The target is an acyl-CoA thioesterase from Candidatus Marinimicrobia, with the sequence: MKYPFQVKYKVAFRDIDMHGVLHHSNFFYYCEKARVALLESSGLPYNSVIDLGLGLVLVEAKLRYFAPVKFDDILVLYLGVSEFKKTSFKILYSLEVNGKKVSEGHTHHVCINLDSGKPIKFPLKLIEAMKTYPVGT

The starting design is a 72-residue minibinder: GYYFFERLASYPRFFKHGAFELWIKAKGKKVFMRVKDENGKELKAEAKFKNEEEMYEKIDKIWEEFRKELNQ

The two are predicted to dock like this:
Amino acid sequence: MKYPFQVKYKVAFRDIDMHGVLHHSNFFYYCEKARVALLESSGLPYNSVIDLGLGLVLVEAKLRYFAPVKFDDILVLYLGVSEFKKTSFKILYSLEVNGKKVSEGHTHHVCINLDSGKPIKFPLKLIEAMKTYPVGT
Amino acid sequence: GYYFFERLASYPRFFKHGAFELWIKAKGKKVFMRVKDENGKELKAEAKFKNEEEMYEKIDKIWEEFRKELNQ
Repeated sequence: MKYPFQVKYKVAFRDIDMHGVLHHSNFFYYCEKARVALLESSGLPYNSVIDLGLGLVLVEAKLRYFAPVKFDDILVLYLGVSEFKKTSFKILYSLEVNGKKVSEGHTHHVCINLDSGKPIKFPLKLIEAMKTYPVGT
Repeated sequence: GYYFFERLASYPRFFKHGAFELWIKAKGKKVFMRVKDENGKELKAEAKFKNEEEMYEKIDKIWEEFRKELNQ
């Protein structure tokens, strides 16, 4: 799997549980941060999506944990767009510390009109942004 | 219609020392959950819900049942 986008975060103390490891819920949080960064890098900051009256809502999440992540670790997230369709897409993630995979997974998102709450086709600008960072084989 | 996760709760905390997989999906008025531990033991469940609040209640209940069974 080839990931076209990466971002790094130093694991903050507030994200660590009493046993000195990253809380699992914060893996989803780091994935969200990386997804927002991907959109910004593709020329479409998340505020611009909201300003268009759109929401990119999460309808499915899957994450596998292989190894713990500790305070001060540099968490590297590799991600890209997969299965892009008229109203939905997936983001695939691979998370590493010191070159070693600690987690992998995906999130599945649907484009909705924020006023109606119903699925809506991606506008052209969002389509272009989503095609900037496709996952390769 | 779509039901979606605005926030995910802290579900797989008890697996911090072993590899595991957590999968959650909502479609229509059903939620589907699956967990798989490092030994390949897999648990699956689904539940119907009427609204978003009930969806999270069902997710929390299923997760607690998974946690109890996998910690044995």

The site centres on a target strand running from Leu56 to Tyr65, beside a helix bearing His24, Ser25, Phe28 and Glu32. The binder's first strand, Phe20 to Ala26, pairs with the target strand through backbone hydrogen bonds, while its opening loop and first helix cover nearby hydrophobic side chains. All structures and outcomes described here come from a structural model and remain plausible but untested predictions. Each step modifies the parent sequence, meaning the best design so far.

## Step 1: Y3L

Tyr3, in the binder's opening loop, only grazes target Val59. With Y3L, binding is predicted to be tighter than for the parent sequence, and the change is kept. Leucine lightly touches target Leu58 and Val59. An aliphatic side chain may suit this patch, although such faint contacts explain little.

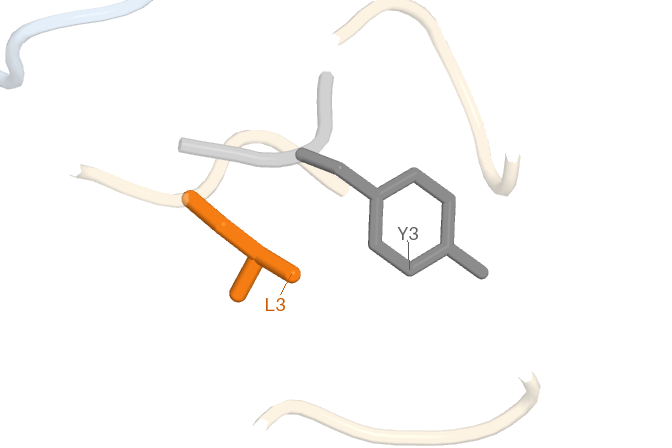
Y3L is shown with the old side chain gray and the new one orange; target residues, blue in close-ups, are too distant to appear here. Each close-up shows one of several predicted models, with close polar atoms joined by dashes; a bond that most other predictions lack is treated as absent in the text.

## Step 2: L22I

Leu22, on the binder's first strand, rests against target Phe28 and shares a backbone hydrogen bond with target Leu63. When it comes to L22I, predicted binding gets much worse, and the change is dropped. The model cannot place the variant reliably. Branching nearer the backbone may fit poorly among this parent's side chains, but no contacts confirm that.

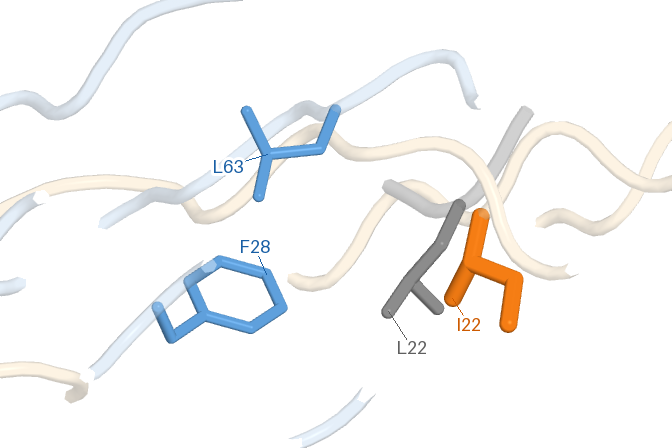
L22I is laid onto the earlier pose beside target Phe28 and Leu63.

## Step 3: F4L, F20Y and K25L

Binder Phe4, in the opening loop, brushes target Leu58. On the binder strand, Phe20 meets target His24 and pairs with target Tyr65, while Lys25 lies against target Glu60. The variant's computed affinity comes out far behind that of the parent sequence, which stays. No dependable pose emerges, and the loss cannot be assigned to any one change.

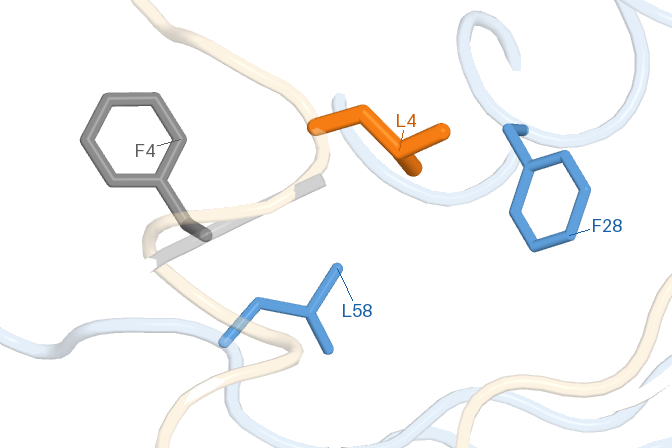
F4L is overlaid on the earlier pose near target Phe28 and Leu58.

## Step 4: F4D, F5L and F15P

Binder Phe4 skims target Leu58, and Phe5, in the binder's first helix, covers target Leu58 and Val59. Binder Phe15, in a loop, has no lasting contact. In the model these changes seem to help, and all are carried forward.

Leu5 now sits against target Phe28, Glu32 and Leu58, and binder Arg13 gains contact with target Asp17. Pro15 remains unengaged. Bridging the target's helix and strand may outweigh two new like-charge approaches, binder Asp4 to target Glu32 and binder Arg34 to target Lys62, though the individual effects are unresolved.

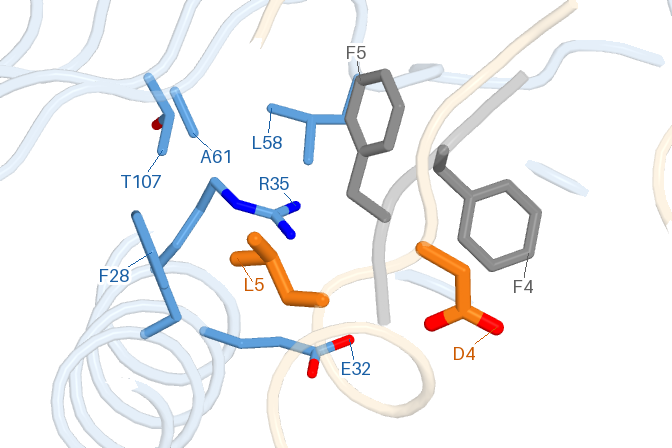
F5L and F4D appear near target Phe28, Glu32, Arg35 and Leu58, with the old binder laid onto the new pose.

## Step 5: E21Q

Glu21, on the binder strand, lies against target Lys62 and Arg64, forming a salt bridge with the lysine. With E21Q, the binder is expected to grip the target worse, so glutamate stays. Glutamine touches and hydrogen bonds to Arg64 but loses Lys62. A neutral amide probably cannot replace the charge pairing, even though binder Arg34 no longer approaches that lysine.

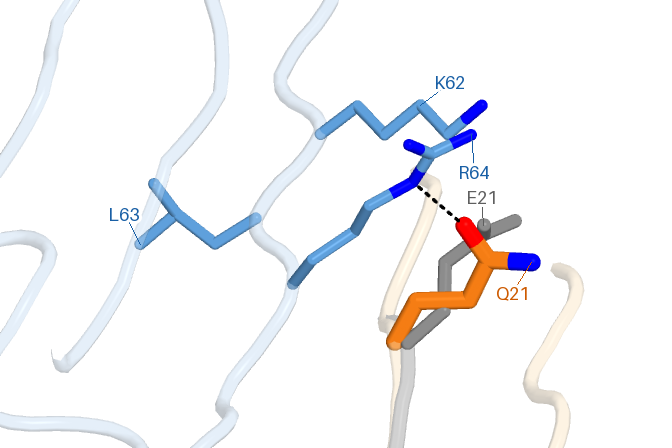
E21Q is shown with target Lys62, Leu63 and Arg64.

## Step 6: L8Y

Leu8, in the binder's first helix, scarcely reaches target Ser25. What follows from L8Y is a large predicted impairment, and the change is discarded. Tyrosine finds no stable contact, while binder Leu5 loses target Glu32 and binder Arg13 loses target Asp17. The bulky ring may disturb how the helix sits.

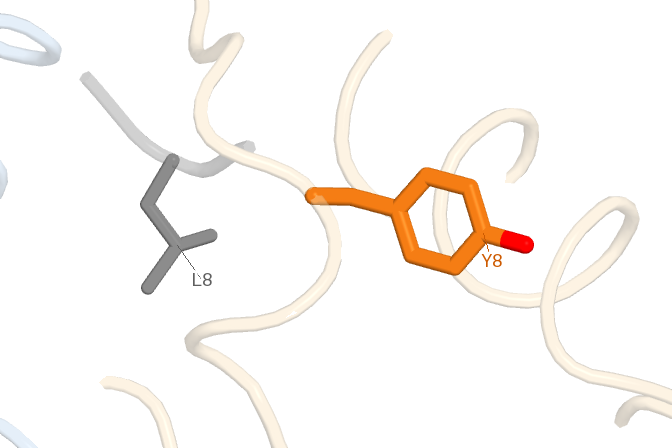
L8Y is shown with the old binder laid onto the new pose and no target residue near enough to draw.

## Step 7: L5Y, L8N and I24N

In the binder helix, Leu5 contacts target Phe28, Glu32 and Leu58, and Leu8 grazes target Ser25. Binder Ile24 touches target Ala61 and pairs with its backbone. The variant is predicted to bind far more loosely than the parent sequence, which is retained. Its placement is uncertain, so any explanation is tentative, but exchanging three aliphatic residues for more polar ones may weaken hydrophobic packing.

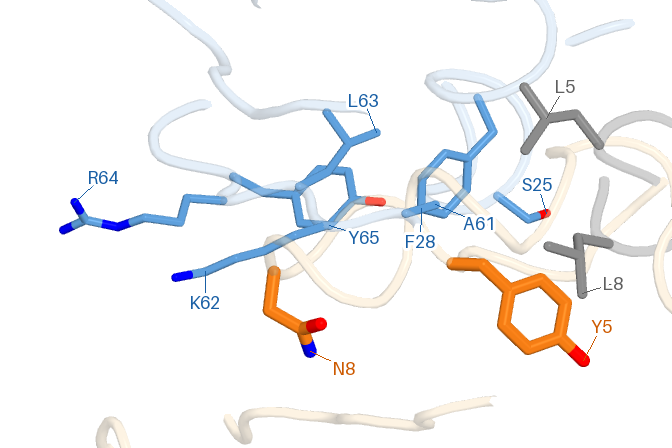
L5Y and L8N are laid onto the earlier pose with target Ser25, Phe28 and Ala61 to Tyr65.

## Step 8: L3D, E21R and A26K

Binder Leu3 now rests on target Leu58 and bonds to its backbone. Binder Glu21 bridges to target Lys62, and binder Ala26 pairs with target Val59. Under these changes, modelled binding gets much worse, and none is kept. There is no trustworthy pose to inspect. Arginine facing a basic patch, and new charges beside hydrophobic residues, are both plausible causes.

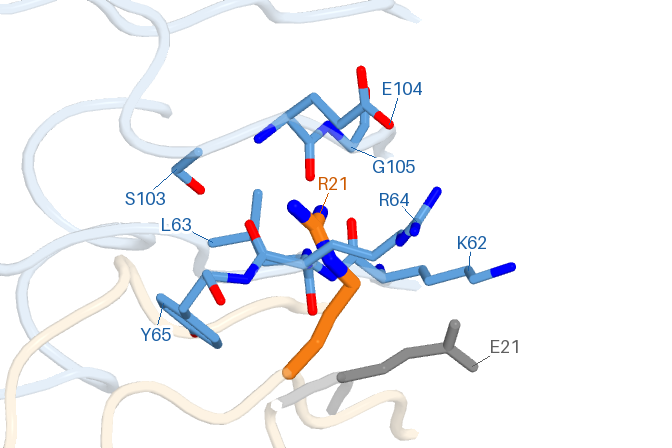
E21R is overlaid on the earlier pose near target Lys62, Arg64 and Glu104.

## Step 9: Y2F

Tyr2, in the binder's opening loop, covers target Val57, Val59 and Ile112 and hydrogen bonds to the backbone of target Gly117. The predicted affinity of Y2F comes out about even with the parent sequence, which stays. Phenylalanine keeps the hydrophobic contacts without the hydrogen bond, suggesting that the ring matters more than its hydroxyl.

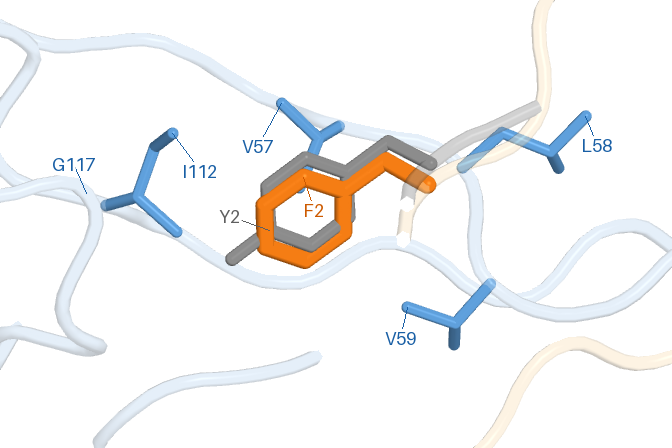
Y2F is shown with target Val57, Val59, Ile112 and Gly117.

## Step 10: L5V

Binder Leu5 sits among target Phe28, Glu32 and Leu58. The L5V change seems to do little to computed binding and is not adopted. Valine keeps Phe28 and Glu32 and exchanges Leu58 for target Tyr29, while binder Asp4 is no longer close to Glu32. These gains and losses may cancel.

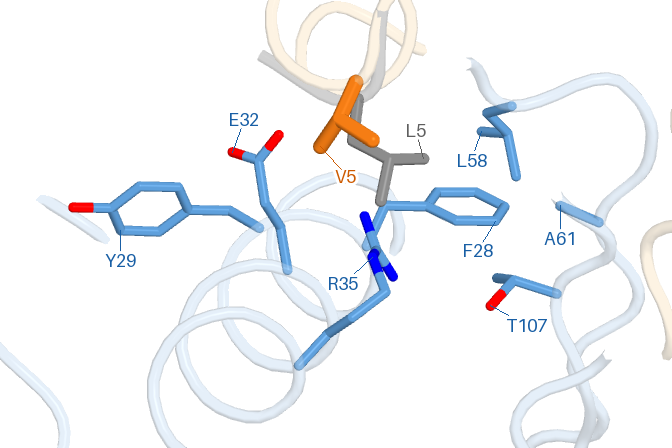
L5V is shown with target Phe28, Tyr29, Glu32 and Leu58.

## Step 11: Y2F, R13W and E21L

Binder Tyr2 occupies the patch around target Val57, and Arg13, in a binder loop, touches target Asp17 and His23. Binder Glu21 meets target Lys62 and Arg64. With these changes, the binder's predicted grip is far worse, and the parent sequence stands.

Phe2 keeps its packing, Trp13 holds His23 but trades Asp17 for target His24, and Leu21 touches Lys62 without a salt bridge. Since Y2F alone is neutral, the two lost charges are the likelier cause.

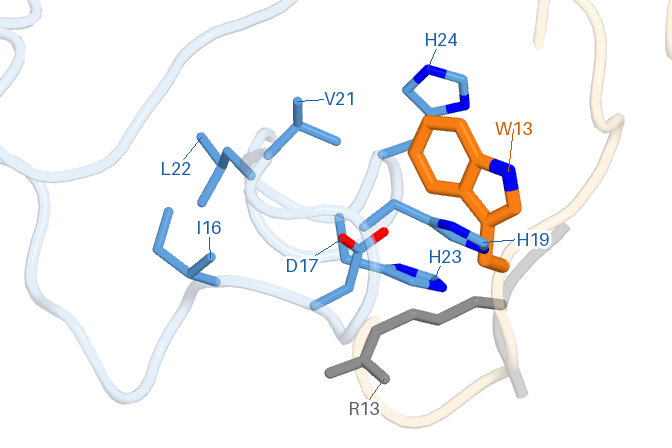
R13W is shown with target Asp17, His19, His23 and His24.

## Step 12: E21D, I24W and A26M

Along the binder strand, Glu21 bridges to target Lys62, while Ile24 and Ala26 pair with target Ala61 and Val59. The modelled consequence of changing all three is severe impairment, and the variant is set aside.

Asp21 bridges to target Arg64 instead. Trp24 and Met26 keep their backbone bonds and add packing against target Leu58 and Val59, respectively. However, the pose shifts, and binder Tyr2 loses its hydrophobic patch. The larger side chains may displace that ring, at a cost that new contacts elsewhere do not repay.

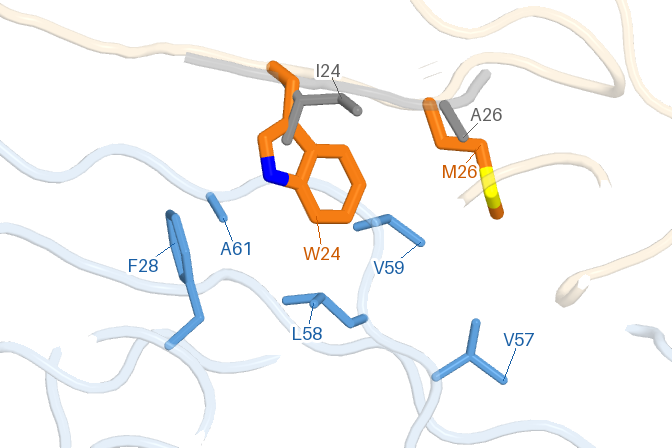
I24W and A26M are shown with target Phe28, Leu58, Val59 and Ala61.

## Step 13: L22I

Binder Leu22 still touches target Phe28 and pairs with target Leu63. On this parent sequence, L22I is predicted to bind more tightly, and it is kept. Isoleucine preserves the backbone bond and meets target His24 and Tyr65, although binder Arg13 loses target Asp17.

The same change fares very poorly in step 2, and the two parents differ only by F4D, F5L and F15P. Those changes presumably create a setting in which the strand-favoring, branched side chain fits.

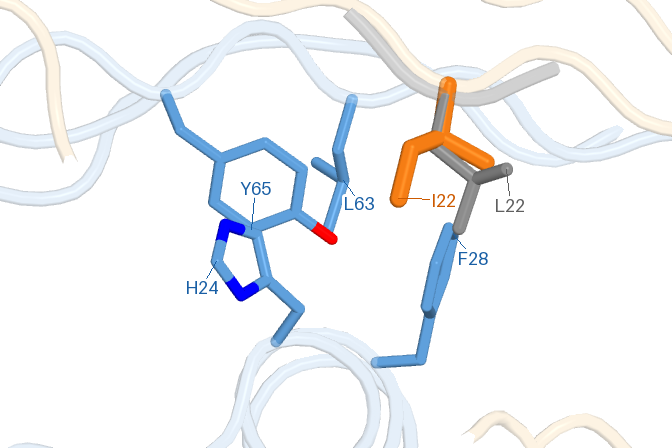
L22I is shown with target His24, Phe28, Leu63 and Tyr65.

## Step 14: A9L, P12L and F14P

Ala9, in the binder helix, brushes target His23. In the following binder loop, Pro12 has no persistent contact and Phe14 rests on target His24. Together the changes seem to help predicted binding, and they enter the parent sequence.

Leu9 reaches target Phe28, while Leu12 and Pro14 only skim target Ser25 and His23. The pose moves: binder Tyr2 gains target Val110 and Pro119 but loses its Gly117 bond, binder Asp4 meets target Val57, and binder Leu3 leaves target Leu58. Covering Phe28 may contribute, but its effect cannot be separated from the loop changes.

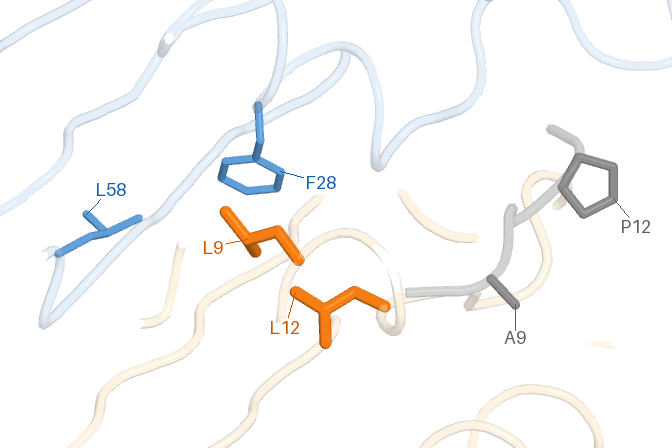
A9L and P12L appear with target Phe28 and Leu58, the old binder laid onto the new pose.

## Step 15: E6Y, K16Y and K25R

Glu6, in the binder helix, touches target Leu58 and the like-charged Glu32 and forms a salt bridge with target Arg35. Binder loop residue Lys16 bridges to target Asp17, and binder Lys25 lies on target Glu60. The variant's expected affinity falls behind that of the parent sequence, which remains.

Tyr6 keeps the packing and hydrogen bonds to Glu32, Tyr16 grazes target His23 and His24, and Arg25 stays on Glu60. Losing both salt bridges probably outweighs the new bond; binder Ile22 also loses target His24.

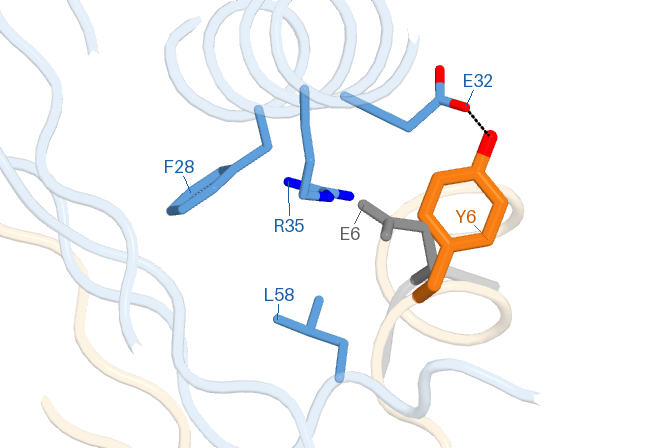
E6Y is shown with target Phe28, Glu32, Arg35 and Leu58.

## Step 16: A19T, W23M and K25Y

Binder Ala19, just before the strand, lightly touches target His24 and Tyr65. Binder Trp23 lies across target Glu60 and Lys62 and hydrogen bonds to Glu60, which binder Lys25 also contacts. In the model these changes seem to make no real difference, and they are not retained.

Met23 and Tyr25 preserve the packing, and Thr19 reaches target Phe66. Added contacts may offset losses that include the tryptophan's hydrogen bond and binder Lys16's salt bridge.

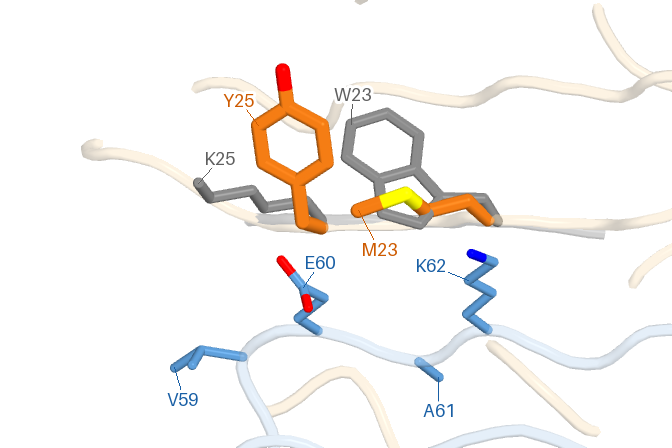
W23M and K25Y are shown with target Val59 to Lys62.

## Step 17: E6G, K16F and K25R

Binder Glu6 and Lys16 form salt bridges with target Arg35 and Asp17, and binder Lys25 touches target Glu60. With these changes, the binder is predicted to hold the target less well, so the parent sequence stays. Gly6 and Phe16 make only glancing contact with target Leu58 and His24, while Arg25 keeps Glu60. As in step 15, the missing salt bridges are a likely cause, though neither is tested alone.

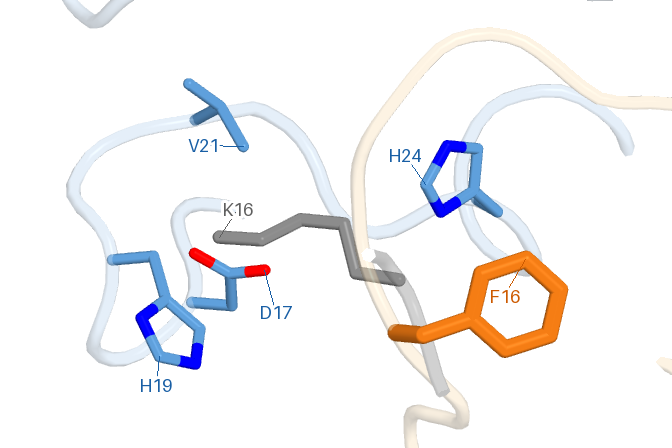
K16F is shown with target Asp17, His19, Val21 and His24.

## The resulting design

The best design comes from step 14 and carries Y3L, F4D, F5L, A9L, P12L, F14P, F15P and L22I. It is predicted to bind far better than the starting design, with a confidently modelled interface.

Its sequence is: GYLDLERLLSYLRPPKHGAFEIWIKAKGKKVFMRVKDENGKELKAEAKFKNEEEMYEKIDKIWEEFRKELNQ

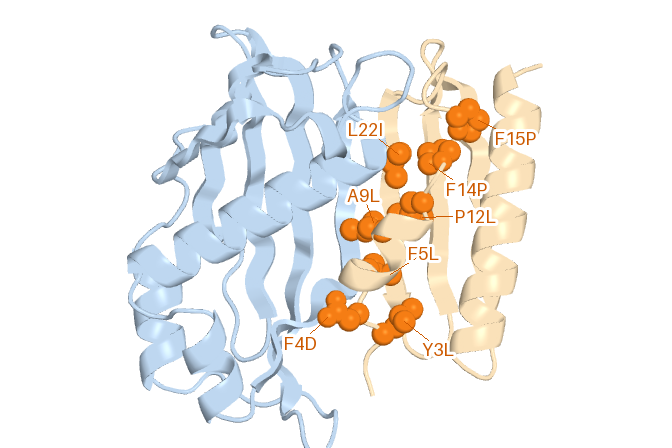
The final complex shows the target in pale blue and the binder in pale orange, with side chains that differ from the start as orange spheres.

The predictions favor a binder strand whose positions 20, 22, 24 and 26 pair with the backbone of target Tyr65, Leu63, Ala61 and Val59. Around it, they favor an aromatic ring at binder position 2, over target Val57, Val59 and Ile112, and a compact aliphatic residue at 5. Leucine at 9 and isoleucine at 22 cover target Phe28, although the isoleucine helps only in a suitable sequence background.

Among charges, the clearest preference is glutamate at binder position 21, facing target Lys62. Grouped changes also support glutamate at 6 for target Arg35 and lysine at 16 for target Asp17. Binder positions 23 and 25 appear more tolerant.

The predictions argue against tyrosine at binder position 8 and against giving up these salt bridges. Less certainly, because the changes occur together, they disfavor added bulk at 24 and 26 and polar replacements at 3, 5, 8 and 24.